# Antibody Mutations on a Glutaredoxin Domain-Containing Protein

The target is a glutaredoxin domain-containing protein from Enterococcaceae, with this sequence: MKTQQLTIYTRPTCLDCQDLKLFLNENNVAYLLKEVATGSQEEEELIALTGNRIVPTLHFQPKGLFKKAQLFTGFAANRQAIIKLLTLA

The starting antibody has these heavy and light variable domains, each numbered sequentially from its first residue: VH: EVQLVESGGGLVQPGGSLRLSCAASEFTISDYIMSWVRQAPGKGLEWVSVIQPNGNTYYADSVKGRFTISRDNSKNTLYLQMNSLRAEDTGVYYCARSFSRIIHYWGQGTLVTVSS VL: DIQMTQSPSSLSASVGDRVTITCQASQDIGYYLNWYQQKPGKAPKLLIFDASFLATGVPSRFSASGSGTDFTFTISSLQPEDIATYYCHQGRNYLTTFGQGTRLEIK

Predicted structure:
Amino acid sequence: MKTQQLTIYTRPTCLDCQDLKLFLNENNVAYLLKEVATGSQEEEELIALTGNRIVPTLHFQPKGLFKKAQLFTGFAANRQAIIKLLTLA
Amino acid sequence: EVQLVESGGGLVQPGGSLRLSCAASEFTISDYIMSWVRQAPGKGLEWVSVIQPNGNTYYADSVKGRFTISRDNSKNTLYLQMNSLRAEDTGVYYCARSFSRIIHYWGQGTLVTVSS
Amino acid sequence: DIQMTQSPSSLSASVGDRVTITCQASQDIGYYLNWYQQKPGKAPKLLIFDASFLATGVPSRFSASGSGTDFTFTISSLQPEDIATYYCHQGRNYLTTFGQGTRLEIK
């Protein structure tokens, strides 16, 4: 994680989003929060990034030359992959 | 690489006190869920205590009120203060680093013997 | 608190054998179940998390399944280096508990 920046796109009423925030906060994972409202700039960014409006979306952006951006749509569906990513040394 | 090195174990009489230390390297201890797990001789693993990054602590019923988990972030060190020690507290004490209540890293342990 | 019961307590098997260990929780823990290996004289090591997912670097002969209260851990073809005690561990909440362990020996 230390070599990547995490942005999350969420809606306040989304249960999977609430679970993602609890998970990240429990594990002290730093992230930039973008709350997605219908018609907002944040929604336009999400659509440009993913082609859809699905939340939560996790966007890991690399800080190193040899690391690639990773994108996850949904938290519960990707929990294990996210754990593996965040626990790599 | 991530390393956890426990120290402070030894022989102590029932009713005595002991403080275990766990020096962490290659990561900042306050950023992670840190725990103590013990193992009585020839027995299985028993979770003892956890401290979360936000400072919240939890204890097994068997040690609650007698043991205190803490950390010194300036020394990057985890502690377990053990008071009112009993024979059943005898065992190897492991320092552990967790993510989402999954233990990914363990120290090599320090032996505590509570005996007359 | 949540009690974890492993079966068997000990097991002897030959190299190449399929080995199965079970773990039962006293209440529903979902998929929050981990498996650890402890070789003699060593600290434990994570093998499997979230009931069925291999930790990084763990050989594919190790697998596991289950959810709720009943969980199974399998070594598909036992190797000499697999001599160890295996523990299940529930992480439903921070009051986590371990099974009593299964000691595995090779014949």

Every structure and every binding effect described here is computed, not measured.

1. What happens in trial 1, when heavy Phe99Gly in CDR-H3 is combined with light Leu54Gln in CDR-L2? Prediction: the pair is computed to be strongly unfavorable, so the baseline stays. Heavy Phe99 had been lying against target Phe23, Asn27, Val29, Ile83, Leu86 and Thr87, while light Leu54 made a backbone hydrogen bond to target Lys84. The mutant's modelled interface is too uncertain to read new contacts. Glycine has no side chain to fill a greasy pocket, a likely part of the loss, though Leu54Gln may share it.

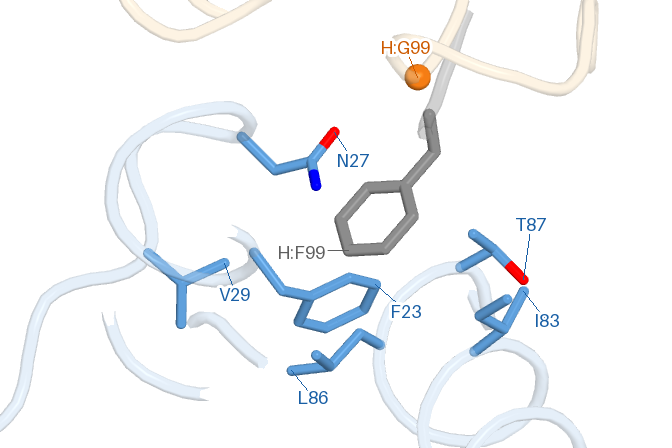
Heavy Phe99Gly laid onto the earlier design's pose, with the old side chain gray, the new residue orange and target residues including Phe23, Ile83 and Leu86 blue. Only one of the repeated predictions is pictured each time, with dashes for its possible hydrogen bonds; the text goes by what most predictions agree on, which may be fewer bonds.

2. In trial 2, how does the baseline respond to heavy Phe99Glu together with light Leu54Phe? Prediction: computed binding goes down sharply, and the baseline is kept. The same two positions are involved: the Phe99 side chain amid Phe23, Val29, Ile83 and Leu86 of the target, and the Leu54 backbone bonded to target Lys84. Again the model does not settle on a dependable arrangement. A plausible reason is that glutamate brings a negative charge to a largely nonpolar site, but the light-chain mutation is not tested separately.

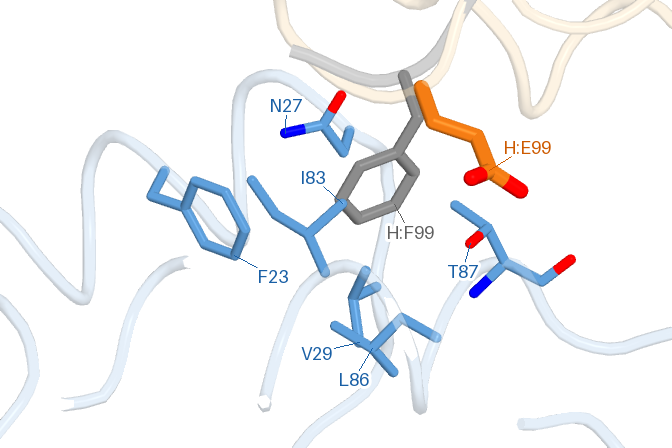
Heavy Phe99Glu laid onto the earlier design's pose, near target Phe23, Val29, Ile83 and Leu86.

3. Does trial 3, with heavy Arg101Ile in CDR-H3 and light Tyr32Phe in CDR-L1, change the outlook? Prediction: the net effect is about neutral, and the baseline is retained. Heavy Arg101 had formed a salt bridge with target Glu26; Ile101 only grazes that residue. Heavy Ile102 also loses its contact with target Ile83. On the light chain, Phe32 now rests against target Arg79, which Tyr32 hardly reached. The new aromatic contact may offset the lost charge pairing.

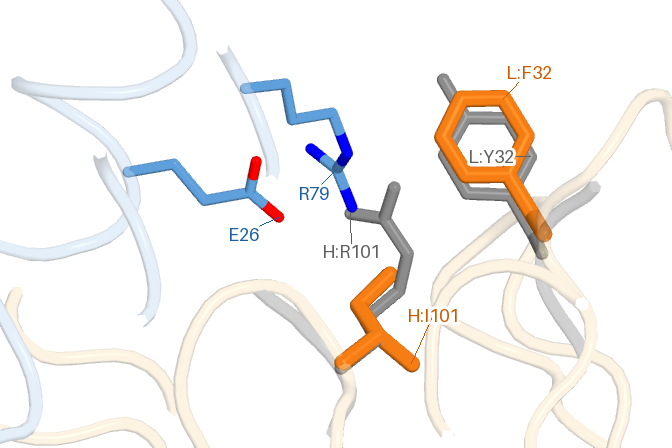
Light Tyr32Phe and heavy Arg101Ile, shown with target Glu26 and Arg79.

4. What does trial 4 do by joining heavy Ser100Thr in CDR-H3 to light Phe53Lys in CDR-L2? Prediction: the combination is strongly disfavored by the calculation, leaving the baseline in place. Heavy Ser100 had touched target Phe23, hydrogen-bonded to target Arg79 and made a backbone hydrogen bond to target Asn27. Light Phe53 had covered target Gln80. No trustworthy set of replacement contacts emerges. Threonine's extra bulk or lysine's charge could be at fault; the pair cannot tell us which.

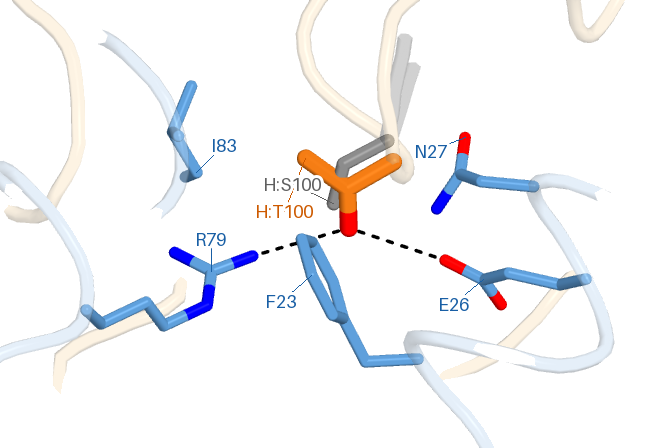
Heavy Ser100Thr, shown with target residues including Phe23, Asn27 and Arg79.

5. How does trial 5 fare, with heavy Ser100Leu and heavy Arg101Val side by side in CDR-H3? Prediction: this pair is expected to reduce affinity greatly, so it is not carried forward. At stake are Ser100's contacts with target Phe23, Asn27 and Arg79, and Arg101's salt bridge with target Glu26. The mutant complex is not modelled reliably enough to show what replaces them. Since Arg101Ile was nearly neutral beside a different partner, the bulkier Leu100 is a reasonable suspect, but not a proven one.

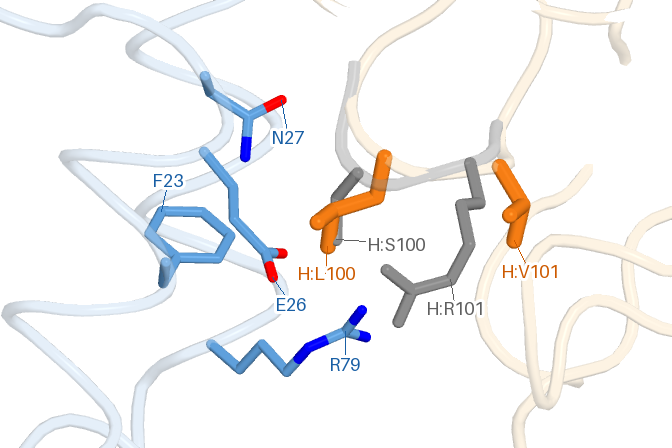
Heavy Ser100Leu and Arg101Val, shown with target Phe23, Glu26, Asn27 and Arg79.

6. What if trial 6 places heavy Ser100Ala in CDR-H3 alongside light Tyr32Arg in CDR-L1? Prediction: the predicted effect is positive, and this design becomes the new baseline. Ala100 keeps the backbone hydrogen bond to target Asn27 and the contact with Phe23, adds contact with Ile83, and gives up the hydrogen bond to Arg79. Light Arg32 lies against target Arg79 despite their like charges, while light Tyr94 loses its hydrogen bond to target Glu26. Small, nonpolar alanine plausibly suits the neighboring Phe23 and Ile83, though the gain belongs to the pair.

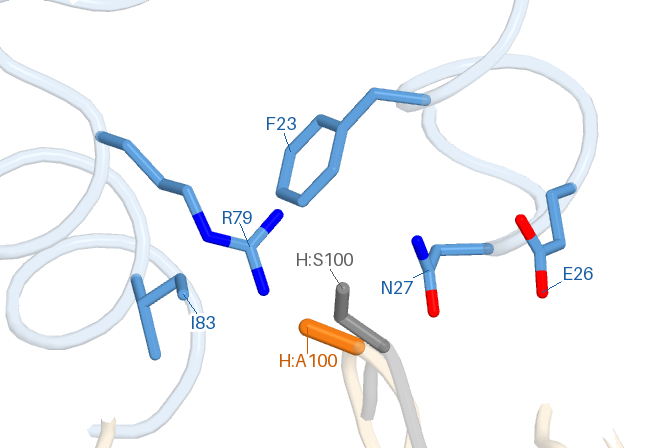
Heavy Ser100Ala, shown with target residues including Phe23, Asn27 and Ile83.

7. Can trial 7 improve CDR-H3 with heavy Arg101Lys plus heavy His104Trp? Prediction: the calculation finds the pair strongly unfavorable, and the baseline stands. Yet Lys101 preserves the salt bridge with target Glu26, and Trp104 reaches Ile83 as well as Thr87, the only one His104 touched. Heavy Arg97 gains a side-chain hydrogen bond to the backbone of Thr87, and light Tyr31 one to target Arg79. Against this, light Arg32 leaves Arg79 and light Asp50 loses its contact and hydrogen bond with target Gln80. Those light-chain losses may contribute, but they do not clearly explain so large a drop.

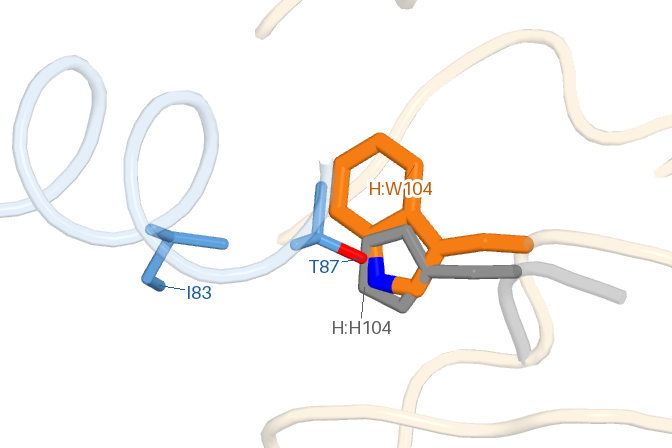
Heavy His104Trp, shown with target Ile83 and Thr87.

8. What is the effect in trial 8 of heavy Asp31Ser in CDR-H1 with heavy Gln52Lys in CDR-H2? Prediction: the predicted effect is negative, and the baseline remains. Residue 31 holds its backbone hydrogen bond to target Asn28 through the change, as a bond made by the backbone can. Residue 52 has no steady target contact before or after. The contacts therefore leave the decline unexplained.

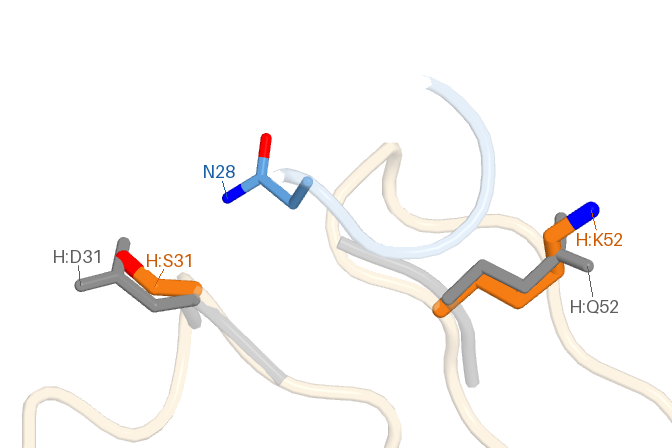
Heavy Asp31Ser and Gln52Lys, shown with target Asn28.

9. Trial 9 pairs heavy Tyr58Asn in CDR-H2 with heavy His104Trp in CDR-H3; which way does binding move? Prediction: computed binding goes down, so the baseline is unchanged. Trp104 again extends from target Thr87 to Ile83, as a larger aromatic ring might. Residue 58 lacks a steady target contact in either form. The wider tryptophan contact is not enough here, and the listed contacts do not reveal why.

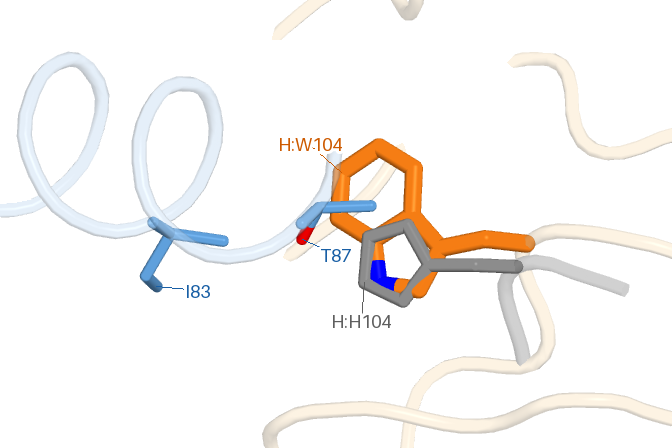
Heavy His104Trp, shown with target Ile83 and Thr87.

10. In trial 10, what follows from heavy Asp31Ser in CDR-H1 with light Gly91Asp in CDR-L3? Prediction: the pair is expected to enhance affinity, and it sets a new baseline. Ser31 keeps the backbone hydrogen bond to target Asn28. Asp91, like Gly91, makes no steady target contact, while heavy Arg101 newly rests against target Glu26. Asp31Ser also appeared in trial 8, which went the other way, so its partner seems to matter; the contacts do not show how.

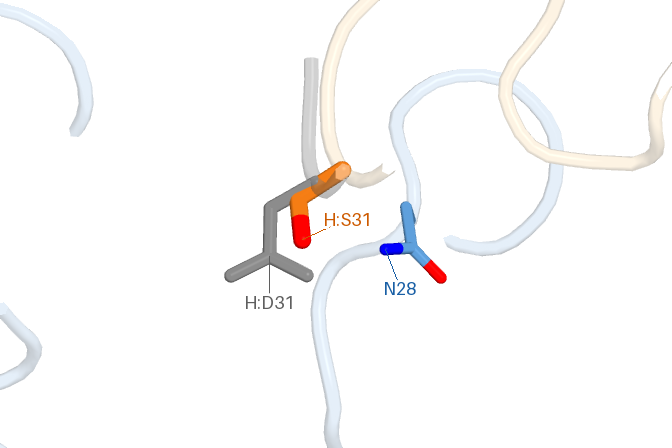
Heavy Asp31Ser, shown with target Asn28.

11. Would trial 11 benefit from heavy Ala100Glu in CDR-H3 and light Phe49Trp in the framework? Prediction: the two together are strongly disfavored by the calculation, and the baseline holds. Glu100 gains a salt bridge with target Arg79, a hydrogen bond to Asn27 and contact with Phe23, but sits near the like-charged Glu26. Heavy Arg101 no longer rests against Glu26. Light Trp49 keeps target Gln80 and Ile83 but drops Lys84, which also loses its hydrogen bond from the Leu54 backbone. Repulsion between the two glutamates may outweigh the new bonds.

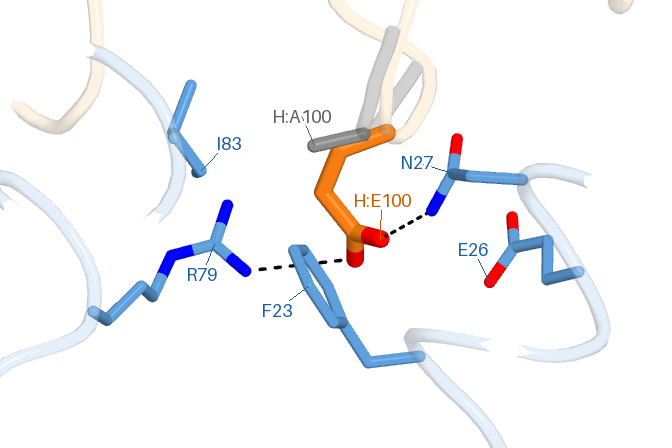
Heavy Ala100Glu, shown with target residues including Glu26, Asn27 and Arg79.

12. What comes of trial 12, which makes light Arg32Val in CDR-L1 and light Asp50Tyr in CDR-L2? Prediction: computed binding goes down by a large margin, so the mutations are dropped. Asp50 had formed a salt bridge with target Arg79 and a hydrogen bond to Gln80; Arg32 had lain beside Arg79. The model offers no reliable view of the altered contacts. Replacing aspartate with uncharged tyrosine removes a natural partner for Arg79, one possible cause, with Arg32Val unresolved.

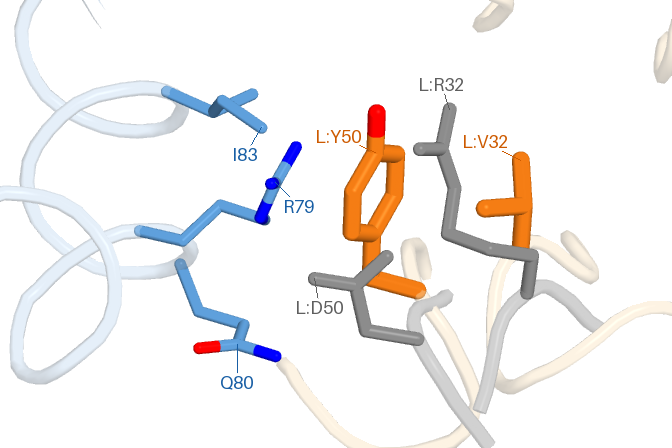
Light Asp50Tyr and Arg32Val, shown with target Arg79, Gln80 and Ile83.

13. How does trial 13 turn out, with light Arg32Tyr in CDR-L1 and light Leu95Pro in CDR-L3? Prediction: the pair is computed to be unfavorable, and the baseline continues. Tyr32 still lies against target Arg79 and removes the nearby like charge. Heavy Ile33 and Gln52 even gain contacts with target Glu26, the latter a hydrogen bond. Residue 95 has no steady target contact in either form. Proline's rigidity might disturb the loop, but no contact confirms that.

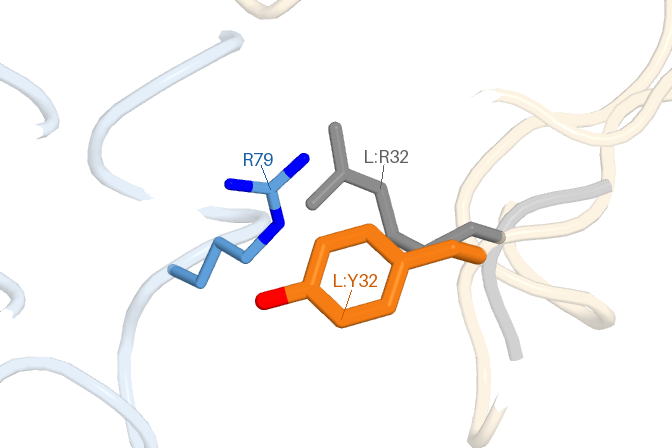
Light Arg32Tyr, shown with target Arg79.

14. In trial 14, what do heavy Ile33Ser in CDR-H1 and heavy Phe99Ile in CDR-H3 do together? Prediction: a large reduction in affinity is expected, and the baseline stays put. Ile99 retains target Ile83 and Thr87 but loses Phe23, Asn27, Val29 and Leu86. Ser33 gives up Ile33's marginal touch on Glu26 and Asn27, and heavy Arg101 no longer rests against Glu26. Isoleucine is nonpolar but smaller than phenylalanine and not aromatic, which probably leaves the pocket underfilled.

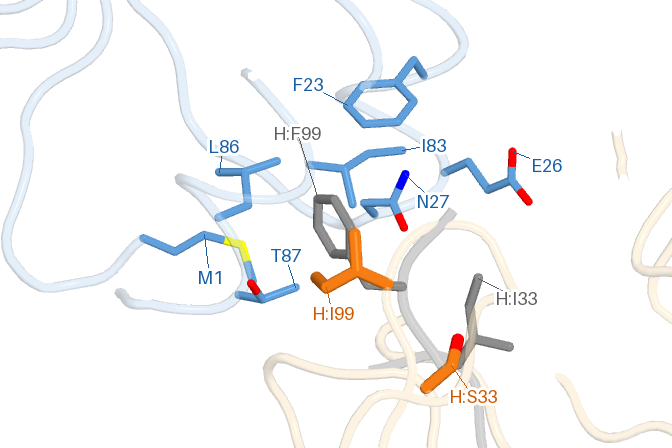
Heavy Phe99Ile and Ile33Ser, shown with target residues including Phe23, Glu26, Ile83 and Leu86.

15. What does trial 15 predict for heavy Ser98Leu and heavy His104Trp, both in CDR-H3? Prediction: the pair is favored by the calculation and becomes the baseline. Trp104 spans target Ile83 and Thr87, where His104 met only Thr87. Leu98 makes no steady target contact, like Ser98, and heavy Arg101 loses its packing against Glu26. The broader aromatic surface may help, yet the same tryptophan sat in two unfavorable pairs, so its benefit appears to depend on its surroundings.

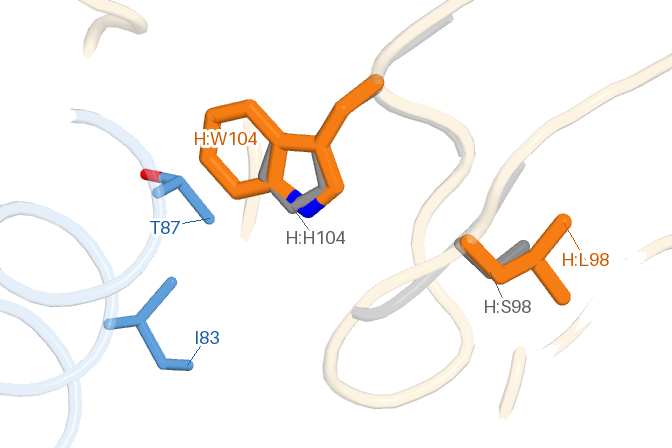
Heavy His104Trp and Ser98Leu, shown with target Ile83 and Thr87.

16. Does trial 16 gain anything from heavy Ser31Asp in CDR-H1 and light Tyr94Lys in CDR-L3? Prediction: computed binding is essentially unchanged, so the baseline is not replaced. Asp31 makes the same backbone hydrogen bond to target Asn28. Lys94 merely brushes target Glu26, losing Tyr94's hydrogen bond and fuller contact. Meanwhile heavy Ala100 regains target Phe23 and light Arg32 settles against Arg79. These gains may balance the loss at Glu26.

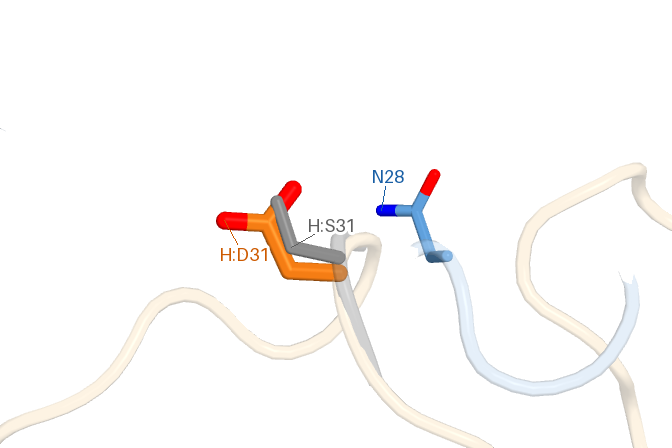
Heavy Ser31Asp, shown with target Asn28.

17. What results in trial 17 from light Arg32Leu in CDR-L1 and light Asp50Gly in CDR-L2? Prediction: the pair is expected to reduce affinity, and the baseline is kept. Gly50 loses the salt bridge with target Arg79 and the hydrogen bond to Gln80, barely meeting the latter. Leu32 only skims those two residues, and light Tyr31 leaves Arg79. Heavy Ala100 and Ile102 gain contact with target Phe23 and Ile83, respectively. The missing negative charge opposite Arg79 is a likely contributor.

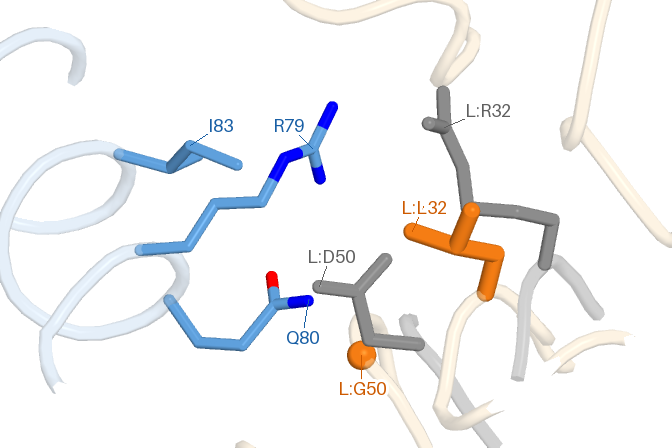
Light Asp50Gly and Arg32Leu, shown with target Arg79, Gln80 and Ile83.

The overall best is the design from trial 15, strongly favored by the calculation over the starting antibody. It carries heavy Asp31Ser, Ser98Leu, Ser100Ala and His104Trp, and light Tyr32Arg and Gly91Asp: VH: EVQLVESGGGLVQPGGSLRLSCAASEFTISSYIMSWVRQAPGKGLEWVSVIQPNGNTYYADSVKGRFTISRDNSKNTLYLQMNSLRAEDTGVYYCARLFARIIWYWGQGTLVTVSS VL: DIQMTQSPSSLSASVGDRVTITCQASQDIGYRLNWYQQKPGKAPKLLIFDASFLATGVPSRFSASGSGTDFTFTISSLQPEDIATYYCHQDRNYLTTFGQGTRLEIK

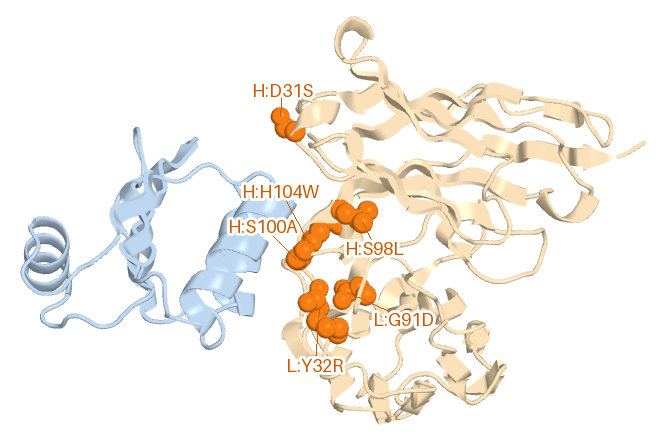
The whole final complex, with the target pale blue, the binder pale orange and the side chains that differ from the start shown as orange spheres.

What does this target want from a binder? The predictions most consistently favor a large aromatic side chain at heavy 99, filling the pocket around target Phe23, Val29, Ile83 and Leu86. Glycine, glutamate and isoleucine there all coincide with large predicted losses, though each had a partner. At heavy 100, small alanine is favored, while threonine, leucine and glutamate appear only in strongly disfavored pairs.

On the light chain, the predictions favor a negative side chain at position 50, facing target Arg79 and Gln80; tyrosine and glycine there both accompany losses. Arg32 is retained despite its like charge near Arg79, but its own value is unresolved, because every replacement tried from the later baselines came with another mutation.

Other positions call for restraint. Trp104 can broaden contact with Ile83 and Thr87, but it is favored in only one of three pairings. Heavy Arg101 pairs sensibly with target Glu26, yet losing that salt bridge is once nearly neutral, and keeping it with lysine does not rescue trial 7. Heavy 31 appears to tolerate serine or aspartate, since its bond to Asn28 comes from the backbone. The mutations best avoided are those that shrink or charge heavy 99, enlarge heavy 100 or remove the negative charge at light 50. Whether any of these antibodies truly binds remains unknown.